The target was a bacterial protein of the PF11253 family, possibly a single domain of it.

Target sequence: MTTGYSGKPLVEKLGIKENMILHLINLPSKDFIKDWGTFPKQVQILDKPKSGLDMIHFFTVSSKEYRQKLPKLMSWIKPAGMIWISWPKKTSKIPSDMNENLIRDFALELGLVDIKVCAVDEVWSGLKLVIRKENR

Starting minibinder sequence: GIEEELERAFSIKDEDEFYRAVARLVRRIFEEAEREGYSEREFEELAERLIRIGKRLARKYGVSPELFEFFVAAVGFYKMLLARRARERAQ

In silico complex, binder last:
Amino acid sequence: MTTGYSGKPLVEKLGIKENMILHLINLPSKDFIKDWGTFPKQVQILDKPKSGLDMIHFFTVSSKEYRQKLPKLMSWIKPAGMIWISWPKKTSKIPSDMNENLIRDFALELGLVDIKVCAVDEVWSGLKLVIRKENR
Amino acid sequence: GIEEELERAFSIKDEDEFYRAVARLVRRIFEEAEREGYSEREFEELAERLIRIGKRLARKYGVSPELFEFFVAAVGFYKMLLARRARERAQ
């Protein structure tokens, strides 16, 4: 049975693979990830951040928090790792100054690039960021 | 030079402009150093120099701990990234 518009479970849309080490920041609720689908084998979700992460998923309503924290998140991921930024959709009515263009523009200034957008659920959008390759 | 450019950025009072100016400046400094062929050690020395200058400027212009932490984290990221690439090229 398919879920969402693409028919893929969210865990697959987010690019979560076997053996990945993840860190989730500001999850909207304790049970938020229960609807993401079946996690691949040996995925670890760390409560405390450390370096060497395959993925960070950072939820925030505040552009100030986003800008302030982004370089540290970049330092925690592996070179081939990813950072998903999630912010509320306009239709959610959650107060926020975050939007896709703000996220992209600042990420580009710090040397990241956005490569994918998706809906995380009815409330939250997500934008996937990766470290820009040095072959310019 | 570098110290004068950092002073201009640290004097910015608007936080959004501070974040953008510092992000662009740190990236450019490190990318220029890479184009000049800096070694792993030279990237470490550059980062240390930038932090020393930044501490002095943060006191001079009253830059908040939060904004200074952003600067330090940006410097740390680029040092890590480009020192690694320099090490790989030397192998």
């Amino acid at each position: 049975m398919t879920t969402g518009y693409s028919g893929k479970p969210l865990v697959e849309k987010l690019g979560i693979k076997e053996n990945m080490i993840l860190h989730l920041i500001n999850l909207p609720s304790k049970d938020f990830i229960k609807d993401w689908g079946t996690f691949p084998k040996q995925v670890q979700i760390l409560d405390k951040p450390k370096s060497g992460l395959d993925m960070i998923h950072f939820f925030t309503v505040s552009s100030k928090e986003y800008r302030q924290k982004l370089p540290k998140l970049m330092s925690w991921i592996k070179p081939a790792g990813m950072i998903w930024i999630s912010w509320p959709k306009k239709t959610s009515k959650i107060p926020s100054d975050m939007n896709e263009n703000l996220i992209r523009d600042f990420a580009l200034e710090l040397g990241l690039v956005d490569i994918k957008v998706c809906a995380v659920d009815e409330v939250w959008s997500g934008l996937k960021l990766v470290i820009r390759k040095e072959n310019r | 030079g570098i110290e004068e450019e950092l002073e201009r950025a640290f004097s910015i009072k608007d936080e959004d402009e501070f974040y953008r100016a510092v992000a662009r400046l740190v990236r450019r400094i490190f990318e220029e150093a890479e184009r000049e062929g800096y070694s792993e050690r030279e990237f470490e020395e550059l980062a240390e120099r930038l932090i020393r200058i930044g501490k002095r400027l943060a006191r001079k212009y009253g830059v908040s701990p939060e904004l200074f932490e952003f600067f330090v984290a940006a410097v740390g990221f680029y040092k890590m990234l480009l020192a690694r690439r320099a090490r790989e090229r030397a192998q």

Every structure and binding outcome described here was computed, and nothing was measured.

## Round 1: Y19→G

The predicted effect of Y19→G on binding was strongly negative. In the starting design, our template for now, Y19 projected from the binder's second helix and lay against target R67, Q68 and F106. With glycine there, the binder could not be placed reliably. Glycine removes the whole side chain and tends to destabilize helices, and either could have contributed.

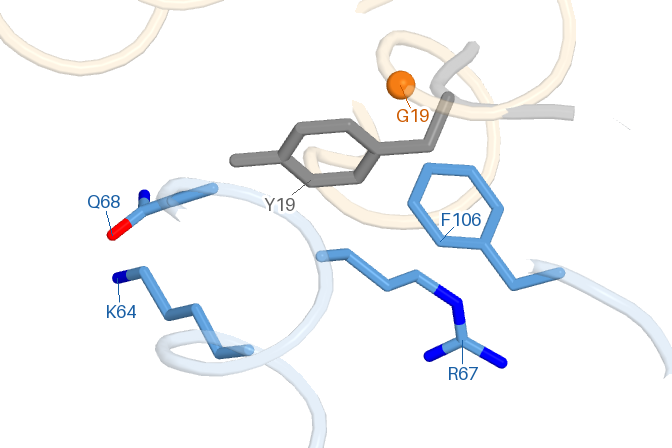
Y19→G beside target K64, R67, Q68 and F106, with the old side chain in gray, the new residue in orange and the target's residues in blue. Dashes in these pictures mark polar contacts in a single prediction; a bond that most other predictions lack is treated as absent in the text.

## Round 2: R84→L

The R84→L variant was predicted to bind worse than the template. R84, on the binder's fourth helix, had rested against P79 in a target loop, whereas leucine only grazed it. Leucine is hydrophobic enough to suit a proline, but it probably lacked arginine's reach.

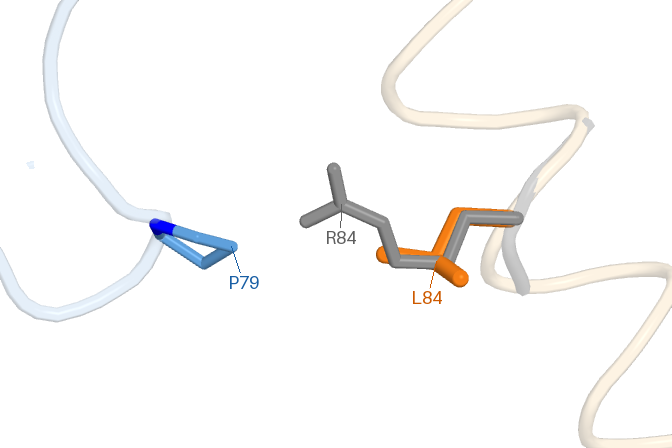
R84→L with target P79.

## Round 3: L81→M

With L81→M, the modelled complex was tighter than the template's. L81, also on the fourth helix, had made no consistent contact with the target, but methionine settled against N135 near the target's C-terminus. Its longer, unbranched side chain apparently crossed a gap that leucine could not. This variant became the template.

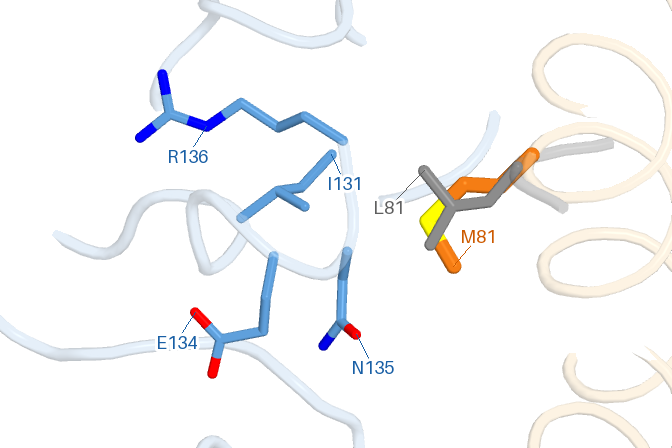
L81→M near target I131, E134, N135 and R136.

## Round 4: M80→Q

The M80→Q variant was expected to bind more avidly than the template. The binder's M80 had leaned on S75 in a target helix. Glutamine kept that contact and added a hydrogen bond to the S75 backbone. It is close to methionine in size but ends in an amide, which likely suited this polar spot better. Q80 was carried forward alongside M81.

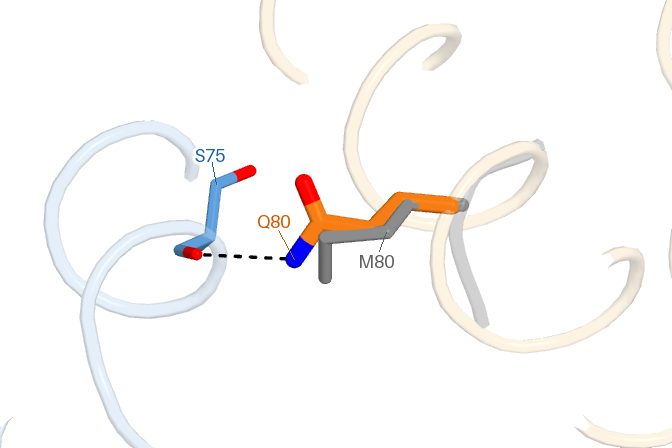
M80→Q with target S75.

## Round 5: Y19→W

After Y19→W, the predicted grip on the target was much looser. Tyrosine's fit against target R67, Q68 and F106 gave way to a model with no dependable binding arrangement. An aromatic side chain alone was evidently not enough. The larger indole may not have fitted, though so uncertain a structure could not show that.

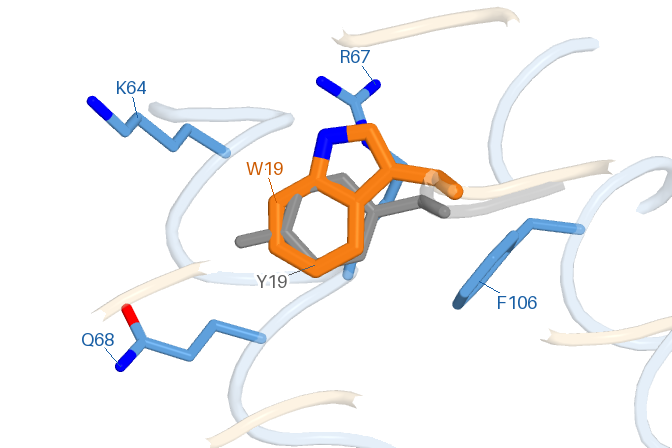
Y19→W near target K64, R67, Q68 and F106.

## Round 6: R84→W

The R84→W form performed far worse than the template in the predictions. By now the binder's R84 both touched target P79 and hydrogen-bonded to the backbone of target R136. Tryptophan lost the bond and only brushed P79, and the binder's Q80 no longer sat snugly on target S75. A broad, rigid ring seemed a poor substitute for a flexible chain with a polar tip.

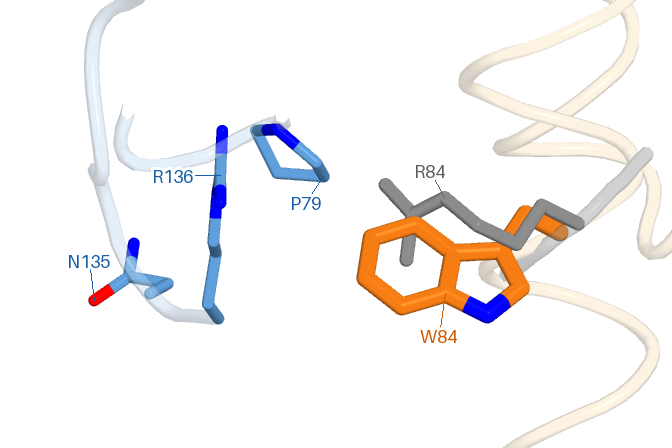
R84→W with target P79, N135 and R136.

## Round 7: R85→K

The computed effect of R85→K on binding was positive. R85, on the binder's fourth helix, had hydrogen-bonded to the backbone of target E134 and lain against N135. Lysine preserved both interactions and also hydrogen-bonded to N135, while the binder's R84 gained a bond to the N135 backbone. The charge was unchanged, so the slimmer side chain probably let both residues settle better against the target's tail. K85 joined Q80 and M81 in the template.

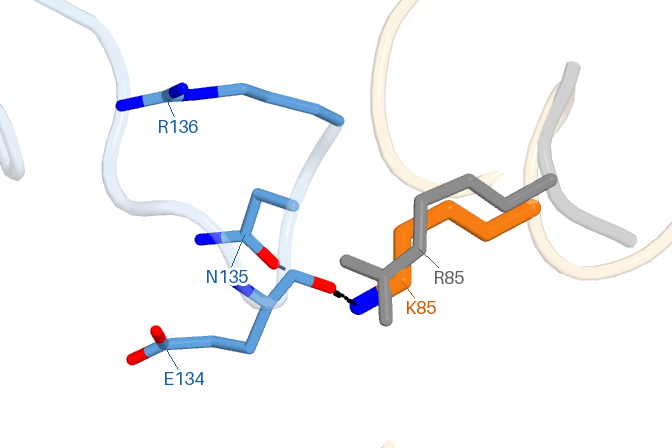
R85→K beside target E134, N135 and R136.

## Round 8: E66→D

Set against the template, E66→D was judged about equivalent in predicted binding. In the starting design, E66 on the fourth helix had formed a salt bridge with target K64, but in the current template it merely skimmed target Q68. Aspartate did the same. Shortening such a peripheral side chain apparently cost little, and the template kept E66.

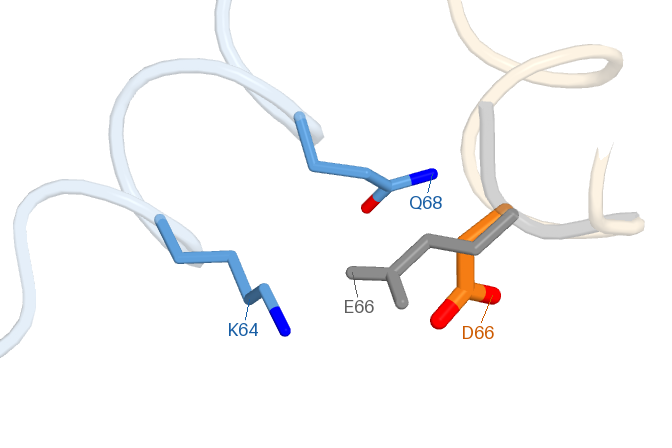
E66→D near target K64 and Q68.

## Round 9: A74→M

The A74→M complex was predicted to be less tight than the template's. A74, on the binder's fourth helix, touched target P71, and methionine extended that contact to L110. Elsewhere, however, binder A23 came off target F106, binder F70 came off target Q68, and binder R20 moved away from the like-charged target R67. The extra bulk probably shifted both helices, costing more than the new contact gave.

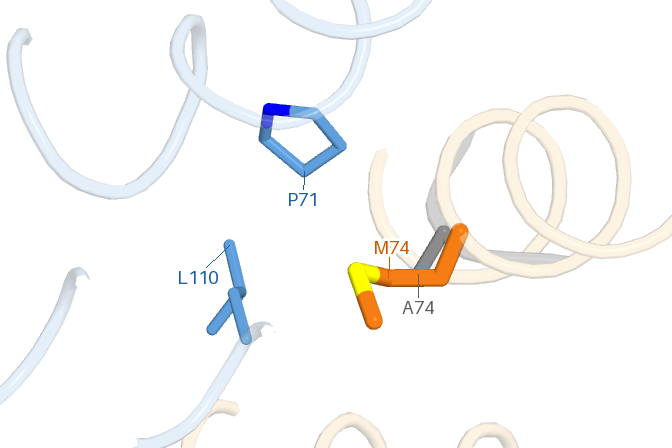
A74→M with target P71 and L110.

## Round 10: Y19→L

The Y19→L variant was expected to bind far less avidly than the template. Leucine still met target R67, Q68 and F106, as tyrosine had, so the local contacts did not explain the drop. The losses lay farther off, where binder R27 left target G111, binder Q80 loosened on S75, and binder R84 lost its bond to the R136 backbone. Tyrosine's particular shape may have helped set the angle of the whole binder.

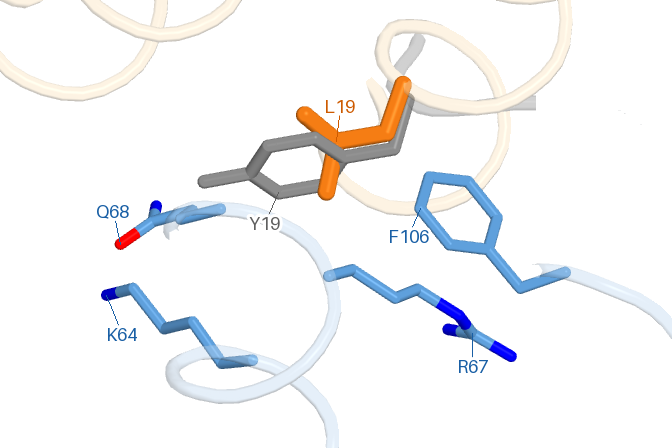
Y19→L beside target K64, R67, Q68 and F106.

## Round 11: A23→V

A23→V left the binder with a much looser modelled grip. A23, one turn along the second helix from Y19, nestled against target F106 and L110. Valine kept those neighbors and touched E109 too, but binder R27 lost contact with target G111. As with A74, a larger residue touched more and fared worse. Valine's branch next to the backbone may have crowded this close approach, and it also suits a helix less well than alanine.

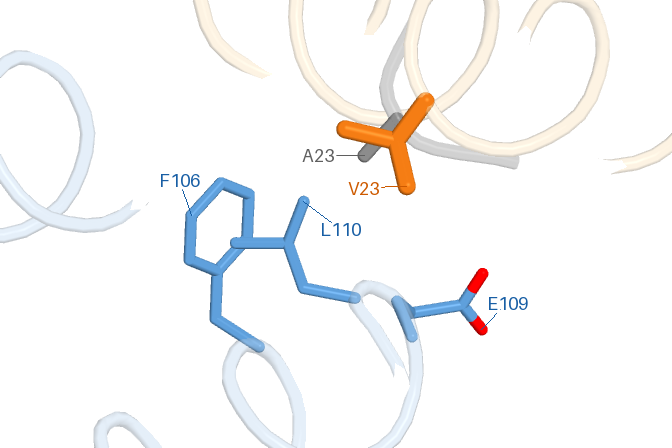
A23→V with target F106, E109 and L110.

## Round 12: Y19→I

In the predictions, the Y19→I form fell far below the template. Isoleucine kept tyrosine's contact with target F106 but not those with R67 and Q68. Binder A23, R27 and Q80 also lost their close fit with target L110, G111 and S75, respectively. With smaller, larger and aliphatic replacements all faring badly, the site seemed to need something specific to tyrosine, perhaps a flat ring of just that size.

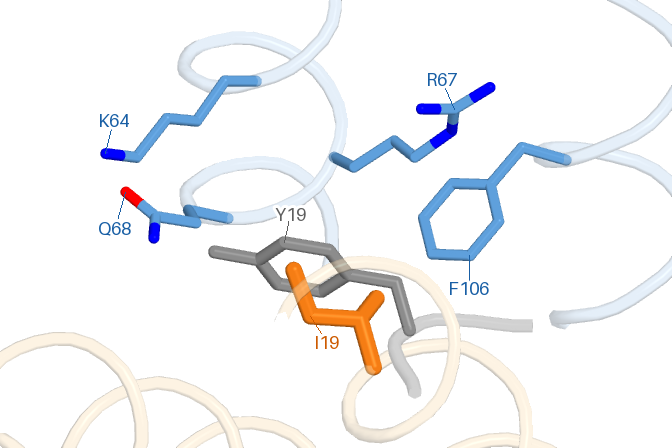
Y19→I near target K64, R67, Q68 and F106.

## Round 13: R84→S

R84→S had a large negative effect on predicted binding. The template's arginine lay against target P79 and hydrogen-bonded to the backbone of N135 and R136, whereas serine made no lasting contact. Binder K85 also let go of target N135, and binder Q80 eased off S75. Taken with leucine and tryptophan, this suggested that position 84 needed length, flexibility and hydrogen-bond donors together.

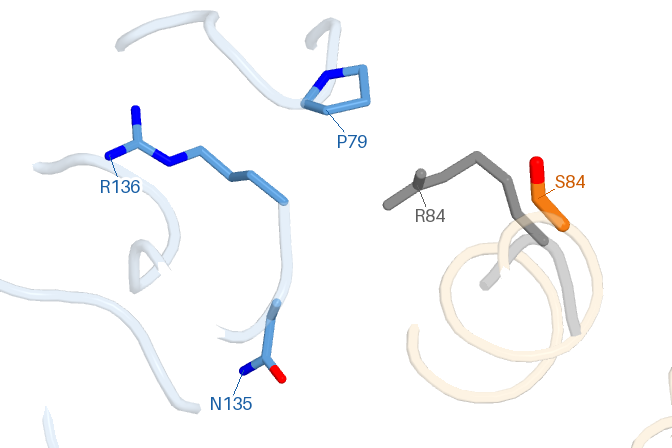
R84→S with target P79, N135 and R136.

## Round 14: Q80→R

Compared with the template, the Q80→R variant was computed to bind worse. Glutamine had fitted against target S75 and bonded to its backbone. Arginine made only glancing contact there, and binder R84 lost its bond to the target's R136 backbone. Arginine can donate hydrogen bonds too, but it was probably too long for a spot that methionine and glutamine had both reached comfortably.

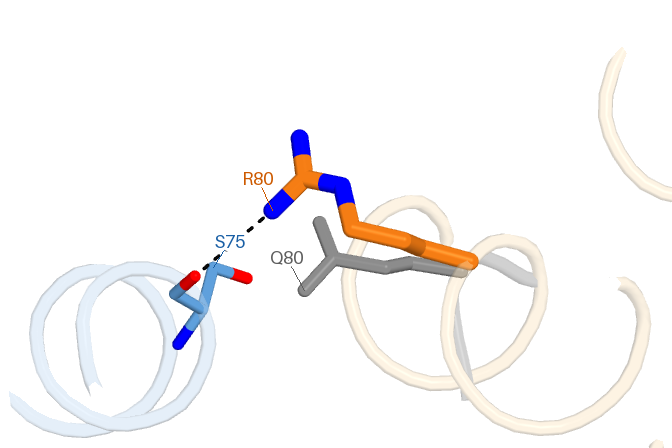
Q80→R beside target S75.

## Round 15: L82→I

With L82→I, the complex was predicted to be far weaker than the template's. L82, on the binder's fourth helix, had only a marginal contact with target N135, yet the isoleucine variant found no well-defined position on the target. That contact hardly explained so large a loss. Moving the branch closer to the backbone may have disturbed the helix or the binder's own packing.

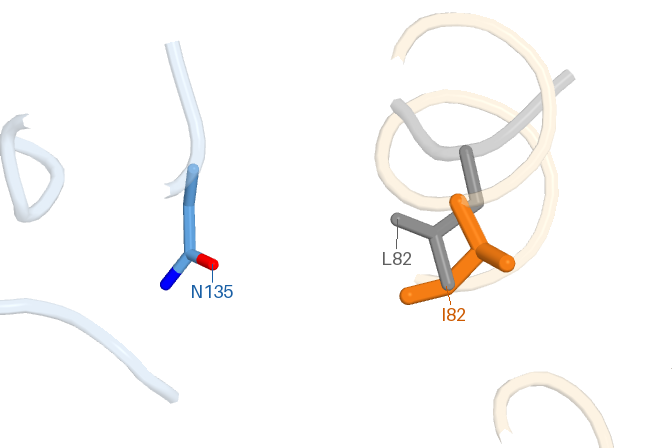
L82→I near target N135.

## Round 16: F70→N

The F70→N variant was predicted to bind less avidly than the template. From the fourth helix, F70 had covered target R67, Q68, P71 and F106. Asparagine traded that coverage for hydrogen bonds to the backbone of R67 and Q68. Binder A23 and F77 picked up contacts with target E109 and S75, respectively, while binder Q80 lost its close fit on S75. The new bonds apparently could not repay the loss of a broad nonpolar surface.

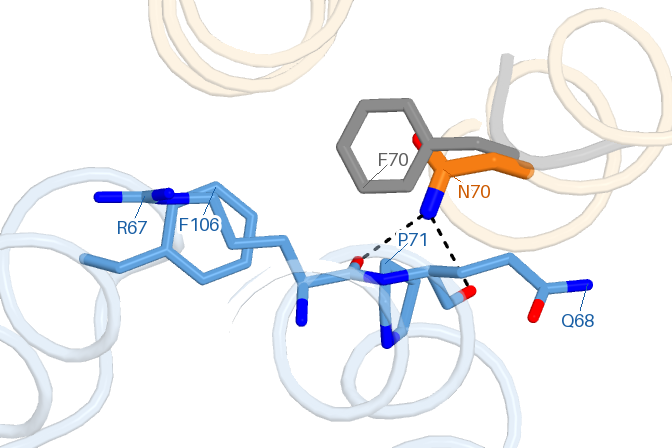
F70→N with target R67, Q68, P71 and F106.

## Round 17: F77→W

The computed grip of the F77→W variant was looser than before. F77, on the binder's fourth helix, sat against the hydrophobic target residues M74 and I131. Tryptophan retained both, touched S75 and hydrogen-bonded to the M74 backbone, so the contacts gave no clear reason for the decline. The larger ring may have fitted only with some strain.

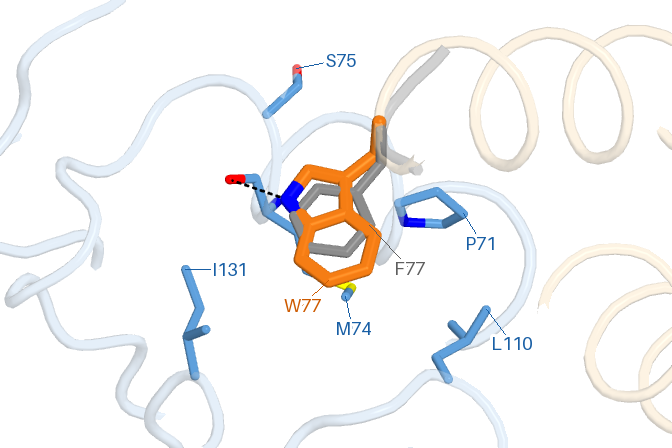
F77→W among target P71, M74, S75, L110 and I131.

## Round 18: R27→T

The R27→T form was modelled as binding far worse than the template. R27, on the binder's second helix, had hydrogen-bonded to the backbone of target L108 and lain against G111, despite the positive charge of target R132 nearby. Threonine bonded to the E109 backbone instead. Binder Q80 also loosened on target S75, and binder K85 lost its hydrogen bond to N135. Arginine's reach to the end of this target helix seemed to outweigh any repulsion.

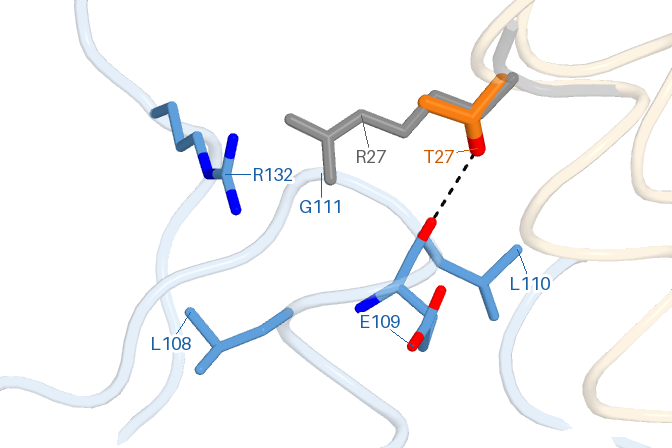
R27→T near target L108, E109, L110, G111 and R132.

## Round 19: R27→Y

The predicted effect of R27→Y on binding was strongly negative. Where arginine had engaged target L108 and G111, tyrosine left the binder's placement uncertain, so no new contacts could be trusted. Neither a short hydroxyl side chain nor a long aromatic one had replaced arginine. Its flexible, positive side chain probably suited the backbone carbonyls exposed at the end of a helix.

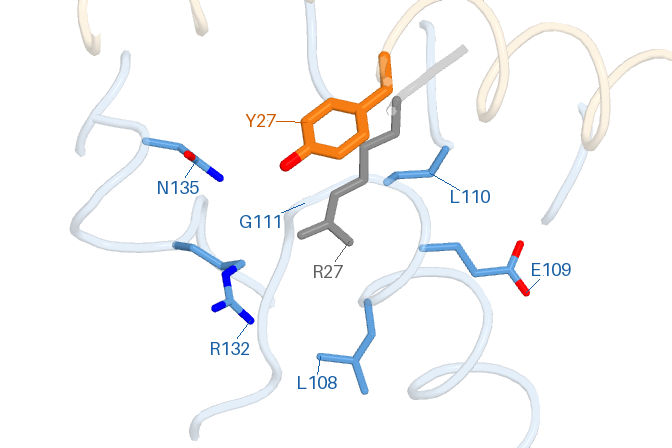
R27→Y near target L108, E109, L110, G111, R132 and N135.

## The final design

The best design was the template reached in round 7, carrying M80→Q, L81→M and R85→K. It was predicted to bind far better than the starting design, with a confidently modelled interface.

Final sequence: GIEEELERAFSIKDEDEFYRAVARLVRRIFEEAEREGYSEREFEELAERLIRIGKRLARKYGVSPELFEFFVAAVGFYKQMLARKARERAQ

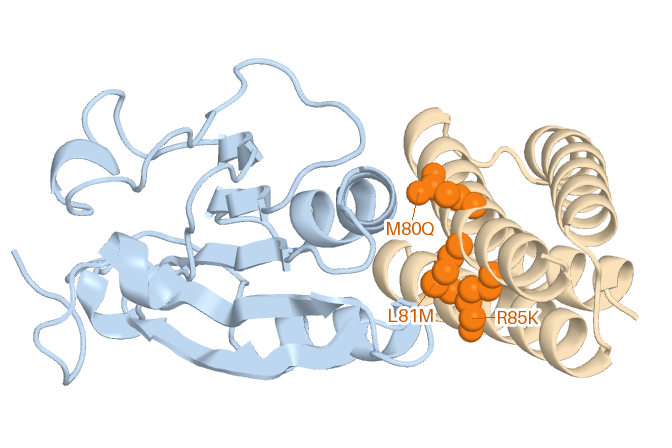
The whole final complex, with the target in pale blue, the binder in pale orange and the side chains that differ from the start as orange spheres.

## What this target wants

The predictions favored a binder that laid aromatic rings along the target's helical face: Y19 against target R67, Q68 and F106, F70 over the same patch and P71, and F77 against M74 and I131. Alanine was preferred at binder positions 23 and 74, where space appeared tight. Around this center, binder R27 and Y78 bonded to the target backbone at L108 and L110. Binder E15, D16 and R24 formed salt bridges with target K64, R67 and E109, though these three and Y78 were never varied.

All the predicted gains came toward the end of the fourth helix. There the models favored glutamine at 80 for the backbone of target S75, and methionine at 81 and lysine at 85 for target N135. Binder R84 was worth keeping, as it spanned target P79 and the backbone of N135 and R136.

The predictions argued against replacing binder Y19, R27 or R84, adding bulk at 23, 74, 77 or 80, or exchanging the ring at 70 for a small polar group. Even swapping leucine for isoleucine at 82 was costly, and only the peripheral E66 took a change without apparent effect. New contacts tended to help when they left the existing fit intact, and even then, as F77→W showed, they did not guarantee better predicted binding.